Client: Which surface of the target does this minibinder cover?

The target is UDP-3-O-[3-hydroxymyristoyl] glucosamine N-acyltransferase from Enterobacterales: MPSIRLADLAQQLDAELHGDGDIVITGVASMQSAQTGHITFMVNPKYREHLGLCQASAVVMTQDDLPFAKSAALVVKNPYLTYARMAQILDTTPQPAQNIAPSAVIDATAKLGNNVSIGANAVIESGVELGDNVIIGAGCFVGKNSKSVQVRVSGRT

The starting design has 67 residues: SYKLEHLRSYLQRLEAAMEMSHDVLEDIEEKGGSEKERREARIFLETVAAVFSRQFRQIMREWFDDN

In silico complex, binder last:
């Protein structure tokens, strides 16, 4: 996980920052396992008394939780949705470019995996499922209900 | 090594996500959440599942592929 300043993370999460915005966050961990450099989440008020033992550099919490904070805090309205947002921000996994030729004819029911390429004038029929990293060559025909695995599928015959 | 640190970071994030997932589902089960609460829980769970699935596949490529 790349490092990020707490102030920058707060801005991306639309959170209200309380504490030192120059704290560097290098990871996310549970309240029990968090160490210096980690941000954690407290979503259940029953864990307020555990904040005194938490080693995280910052804690995401609600406004009602703020009086119990012992560290820098990011105040949000919904910690669950904030975690989902943070998981997306931290997802640096390359999203596959889908290079789909404009002249390809693809049935609306076809399911395409990640990083799929479909060549010019290819035809993909109904119920087709293409796995990740599949390459369908130009002019290829993929018949109804076919399933492709995660490998190159020819533009080479 | 980089691959080991990436795996450890992934597992730490996954642990935190699993604890939050457990809390979300436990709250719904115990208190019978509102329509809004159920919708928000579903968004959270689906987002977490999608992100961590993509990240796991990237880790597997790093460990088992030649690039």
């Amino acid at each position: 996980m790349p490092s990020i300043r707490l102030a920058d993370l707060a801005q991306q999460l639309d959170a209200e920052l309380h504490g030192d915005g120059d704290i560097v966050i290098t990871g996310v961990a549970s309240m029990q396992s968090a160490q210096t450099g980690h941000i954690t989440f407290m979503v259940n008020p029953k864990y307020r008394e555990h904040l005194g033992l938490c080693q995280a550099s910052a804690v995401v919490m609600t406004q009602d939780d703020l009086p119990f904070a012992k560290s820098a805090a990011l105040v949000v309205k919904n910690p669950y949705l904030t975690y989902a947002r943070m998981a997306q921000i931290l997802d640096t996994t390359p999203q596959p470019a889908q290079n789909i030729a404009p002249s390809a004819v693809i049935d609306a029911t076809a399911k395409l995996g990640n990083n799929v390429s479909i060549g010019a004038n290819a035809v993909i029929e109904s119920g087709v499922e293409l796995g990740d990293n599949v390459i369908i060559g130009a002019g290829c025909f993929v018949g109804k209900n076919s399933k492709s695995v995660q490998v190159r599928v020819s533009g080479r015959t | 090594s980089y691959k080991l640190e990436h795996l450890r970071s992934y597992l730490q994030r996954l642990e935190a996500a699993m604890e939050m997932s457990h809390d979300v589902l436990e709250d719904i089960e115990e208190k019978g959440g509102s329509e809004k609460e159920r919708r928000e829980a579903r968004i959270f769970l689906e987002t977490v599942a999608a992100v961590f699935s993509r990240q796991f596949r990237q880790i597997m490529r790093e460990w088992f592929d030649d690039n």

Consultant: It covers the target helix bearing Tyr80, Leu81, Tyr83 and Ala84, the loop after it with Asp91, and a neighboring patch around Val28 and Phe41. The binder's first helix spans that patch and the tyrosines, while its second follows the target helix to the loop. All structures and binding outcomes here are computed, not measured.

Client: How does R13W+T47M fare?

Consultant: It ranks worse than the start. Binder Arg13, in the first helix, lies against target Val28 and makes a backbone hydrogen bond with Tyr83. Binder Thr47, in the second, meets target Ala84 and Gln88. The mutant cannot be placed reliably. Added bulk may be the trouble, but neither mutation can be blamed alone.

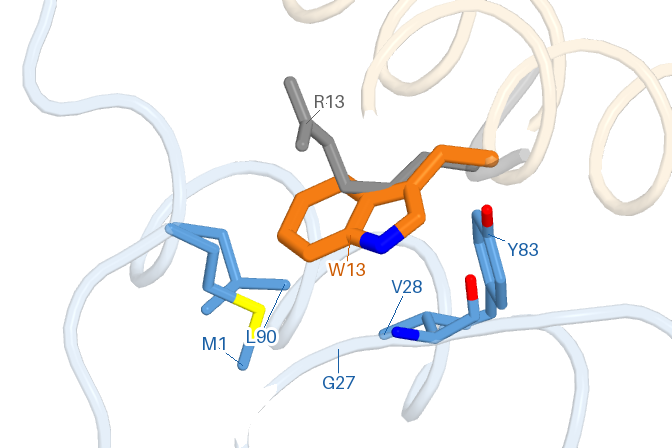
R13W on the earlier pose, with the old side chain gray, the new one orange, and target residues including Val28 and Tyr83 blue. Dashes in these pictures mark polar contacts in a single prediction; some don't hold up in repeat predictions, and the text doesn't count them.

Client: What about F44I+V51Q?

Consultant: The pair is predicted to impair binding. On the binder's second helix, Phe44 rests against target Tyr80 and Tyr83, and Val51 against target Ala87, Gln88 and Asp91. No dependable arrangement emerges for the mutant. Losing an aromatic ring or making a nonpolar contact polar could each be costly.

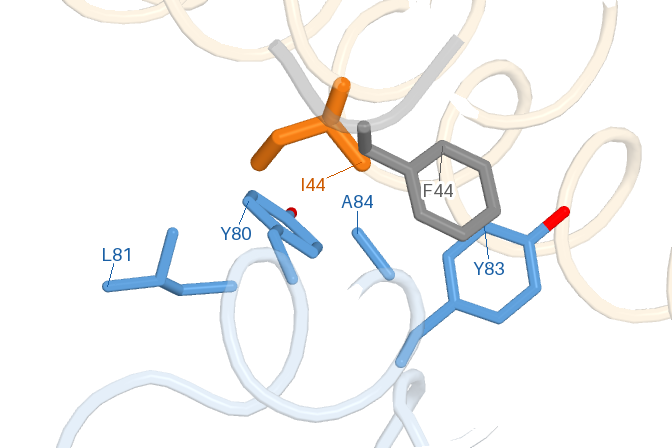
F44I beside target Tyr80, Leu81, Tyr83 and Ala84.

Client: And V51E by itself?

Consultant: It is predicted to bind worse, and its contacts are uncertain. Glutamate would replace a compact hydrophobic group with a negative charge near target Asp91, so repulsion and the cost of shedding water are plausible causes.

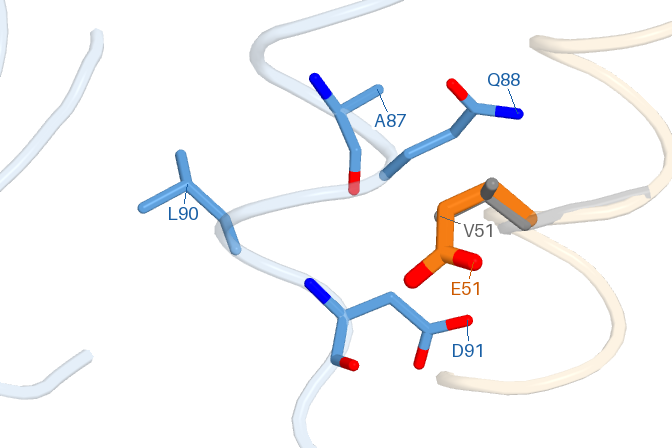
V51E on the earlier pose, near target Ala87, Gln88, Leu90 and Asp91.

Client: What does R13Q do?

Consultant: It ranks about the same, so the start remains the best design so far. The binder shifts, and its Gln13 loses the contact with target Val28 but keeps the backbone hydrogen bond with Tyr83. That suggests arginine's charge is dispensable here.

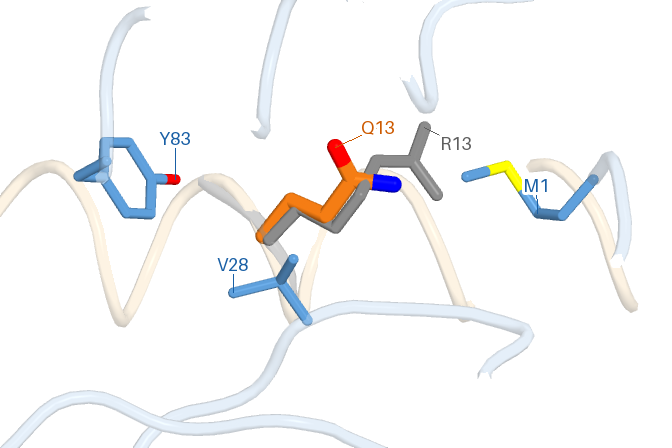
R13Q with the old binder laid onto the new pose, near target Met1, Val28 and Tyr83.

Client: How does A16N compare?

Consultant: It ranks far worse. Binder Ala16, in the first helix, only grazes target Ala29, Ser30 and Tyr83, and the asparagine version has no trustworthy placement. A polar amide may be poorly suited to this space if it leaves water without finding hydrogen-bond partners.

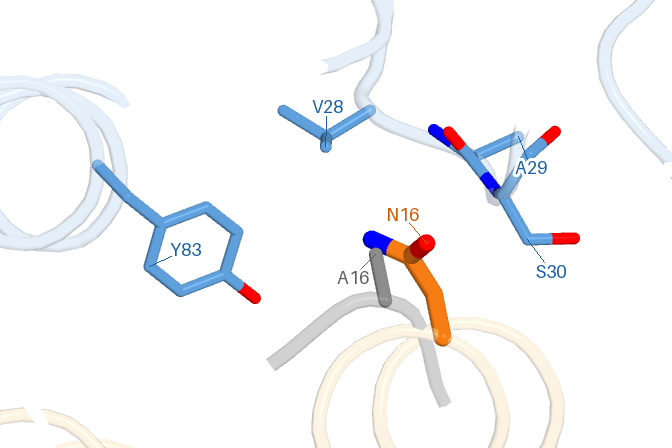
A16N among target Val28, Ala29, Ser30 and Tyr83.

Client: What happens with R54L?

Consultant: It is computed to be strongly unfavorable. Binder Arg54, in the second helix, forms a salt bridge with target Asp91 and leans against Gln95. The mutant's position is unresolved, but leucine cannot pair with an acid, which suggests that this polar loop favors a positive partner.

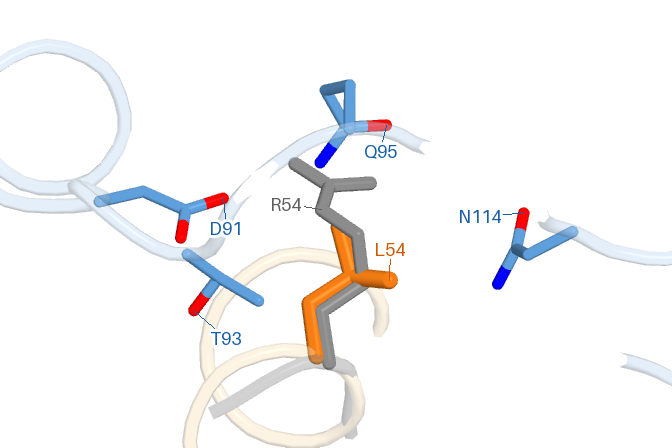
R54L on the earlier pose, near target Asp91, Thr93 and Gln95.

Client: And I43S?

Consultant: That mutant ranks worse. Ile43, in the binder's second helix, makes a hydrophobic contact with target Leu81. Serine is short and polar, so it probably leaves that leucine less covered, though the predicted complex is too uncertain to show it.

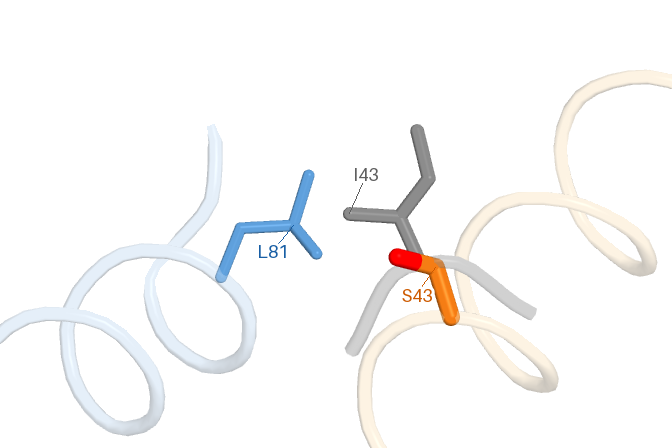
I43S next to target Leu81.

Client: Where does T47F+R54H land?

Consultant: It is predicted to bind far worse, with no clear docking geometry. Phenylalanine may crowd target Ala84 and Gln88, where threonine fits. Histidine, shorter than arginine and mostly neutral, is unlikely to preserve the salt bridge to target Asp91. Their shares cannot be separated.

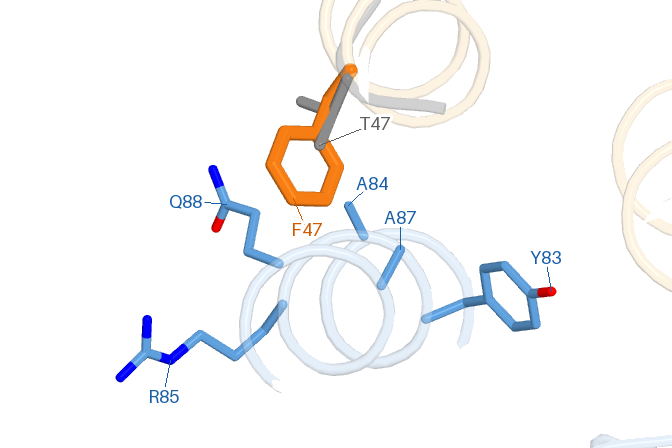
T47F on the earlier pose, near target Tyr83, Ala84, Ala87 and Gln88.

Client: What comes of E15S+D27E?

Consultant: It ranks better and becomes the best design so far, so both mutations carry forward. Both sit in the binder's first helix. Glu15 has a hydrogen bond to target Ser33, whereas Ser15 has no lasting contact. Binder Asp27 has none either, but Glu27 bonds to target Asn44, plausibly because it reaches one carbon farther. The binder also shifts, and its Asp23 gains a hydrogen bond to target Tyr47. This pair alone does not reveal which mutation helps.

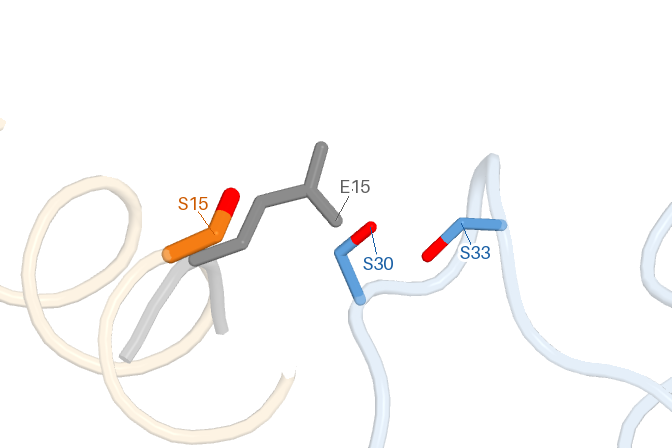
E15S beside target Ser30 and Ser33.

Client: On that background, what does D23N do?

Consultant: It is predicted to impair binding greatly. Binder Asp23, in the first helix, both touches target Tyr47 and hydrogen-bonds to it, while the mutant has no reliable fit. Asparagine is nearly the same size, so the lost charge may matter, although that contact does not readily explain so large a drop.

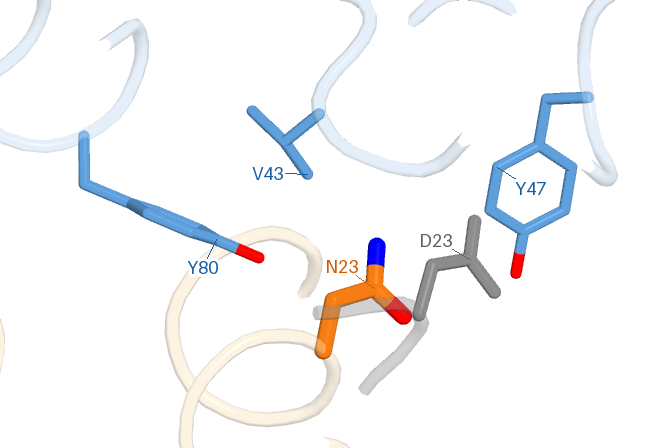
D23N near target Val43, Tyr47 and Tyr80.

Client: How about Q12K+T47E?

Consultant: This combination ranks far worse. Gln12, in the binder's first helix, just brushes target Val28, Ala29 and His38, while binder Thr47 sits against target Ala84 and Gln88. The new contacts cannot be read with confidence. Burying glutamate against the target helix could be expensive, but the lysine may contribute too.

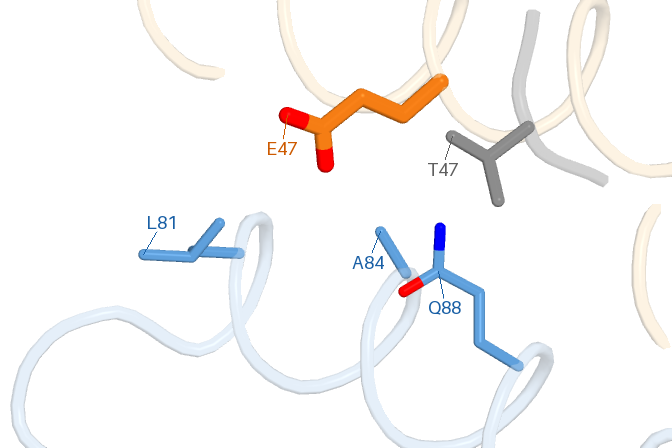
T47E beside target Leu81, Ala84 and Gln88.

Client: What if S15E puts the glutamate back?

Consultant: It is predicted to improve binding and is kept. Where serine has no steady partner, binder Glu15 regains the hydrogen bond to target Ser33, probably through its longer reach. The best design so far now differs from the start only by D27E, which shows that this mutation is also computed to be favorable on its own.

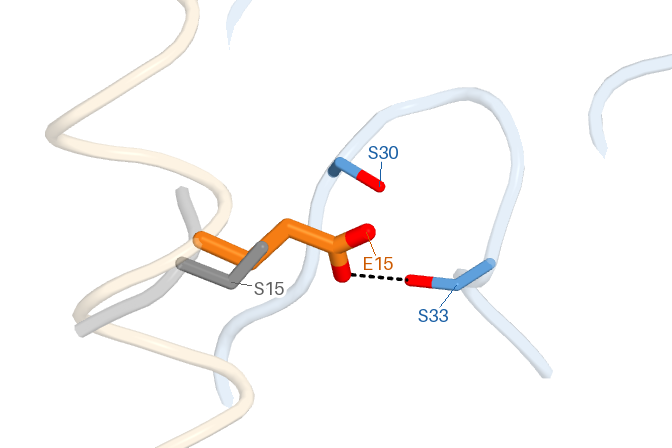
S15E beside target Ser30 and Ser33.

Client: What is the prediction for E40W?

Consultant: It ranks far worse. Glu40, in the binder's second helix, hydrogen-bonds to target Asn78 and lies along Leu81. With tryptophan, the binder finds no convincing position. The large ring probably cannot reproduce glutamate's combination of a slim stem and a hydrogen-bond-accepting tip.

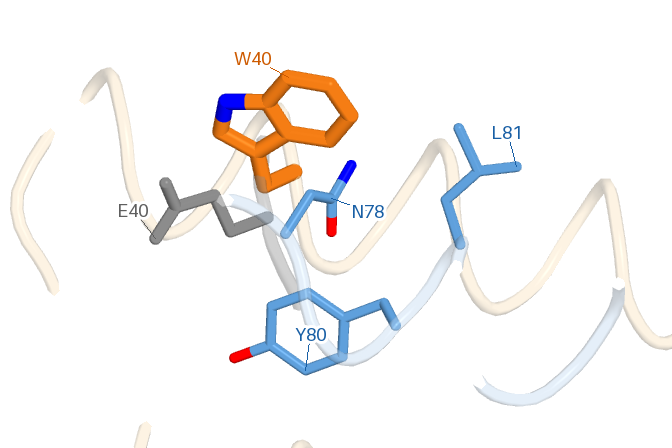
E40W near target Asn78, Tyr80 and Leu81.

Client: And A16L?

Consultant: It is predicted to bind far better and becomes the best design so far. In the preceding design, binder Ala16 rests only on target Ser30, whereas Leu16 reaches Ala29, Ser30, Phe41 and Tyr83. Leucine appears to fill a partly aromatic hollow. Since the similarly sized asparagine ranks far worse than alanine, hydrophobic character probably matters along with volume. The gain comes even though binder Asp23 loses its hydrogen bond to target Tyr47, and binder Arg54 its contact with target Thr93.

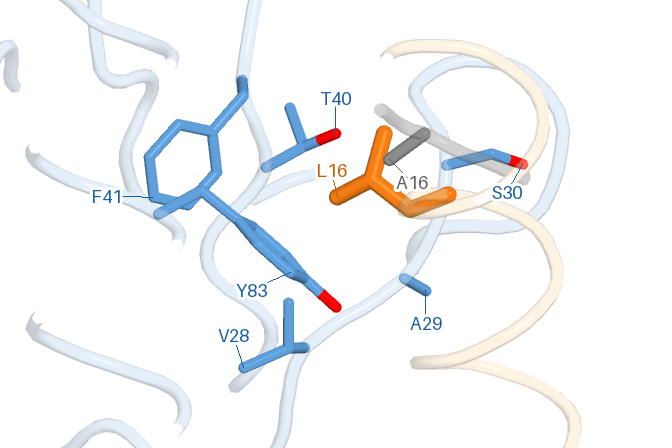
A16L among target Ala29, Ser30, Phe41 and Tyr83.

Client: With that leucine in place, how does V48Y do?

Consultant: It is computed to be highly unfavorable. Val48, in the binder's second helix, touches target Tyr83. Tyrosine keeps that contact and adds Ala84, and binder Gln55 now meets target Asp91. But the binder shifts, and its Gln12, Ala17 and Met20 lose contact with target Ala29, Tyr83 and Val43, respectively. The larger ring seems to lever the first helix out of place.

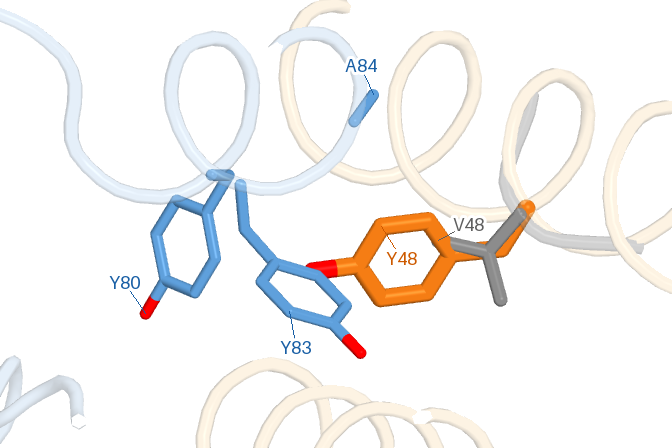
V48Y with the old binder laid onto the new pose, near target Tyr80, Tyr83 and Ala84.

Client: What about M20L?

Consultant: It ranks worse, so methionine stays. Met20, in the binder's first helix, spans target Phe41, Val43, Tyr80 and Tyr83, while leucine retains only Val43 and Tyr83. Binder Glu40 gains a contact with target Tyr80, but binder Gln12, Asp23 and Phe44 lose theirs with target Ala29, Val43 and Tyr83, respectively. A flexible, unbranched chain probably threads among these rings more easily than a branched one.

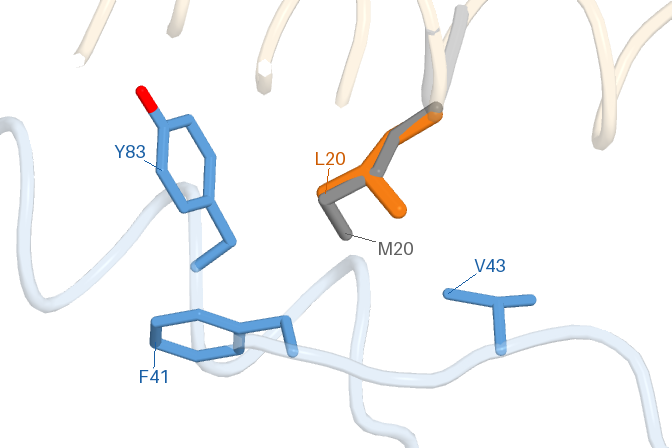
M20L with the old binder laid onto the new pose, near target Phe41, Val43 and Tyr83.

Client: Which design ranks best overall?

Consultant: The one carrying A16L+D27E, which ranks far better than the start and has a confidently predicted interface: SYKLEHLRSYLQRLELAMEMSHDVLEEIEEKGGSEKERREARIFLETVAAVFSRQFRQIMREWFDDN

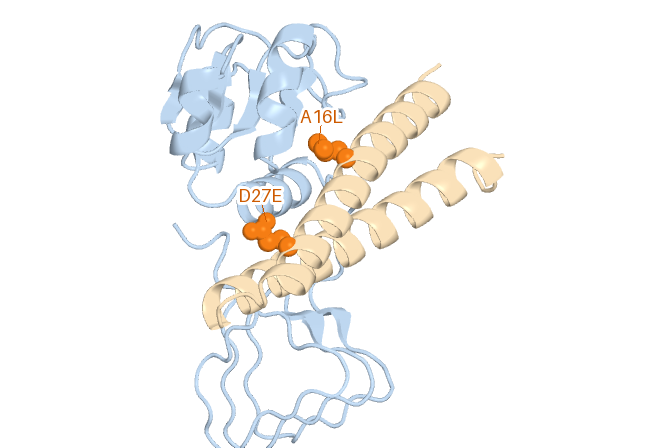
The whole final complex, with the target pale blue, the binder pale orange, and the A16L and D27E side chains as orange spheres.

Client: So what does this target want from a binder?

Consultant: The predictions favor a hydrophobic face fitted around target Tyr83. Binder Leu16, Ala17, Met20, Phe44, Val48 and Phe52 all touch that residue, with leucine preferred at 16, flexible methionine at 20 and compact valine at 48. Binder Val24, Ile43, Thr47 and Val51 extend the cover along the target helix.

Around that core, they favor binder Arg54 pairing with target Asp91 and binder Glu40 bonding to target Asn78, while binder position 13 accepts arginine or glutamine. They also favor binder Glu15, Asp23 and Glu27, although the hydrogen bonds these make in earlier designs are not evident in the final interface, so the reasons are less certain.

The predictions argue against polar replacements at binder positions 16, 43 and 51, large rings at 40 and 48, and removing the charge at 23 or 54. Larger residues at 47 are suspect, but appear only alongside other mutations. Added bulk seems to pay where it fills an empty space, and to cost where it displaces neighboring contacts.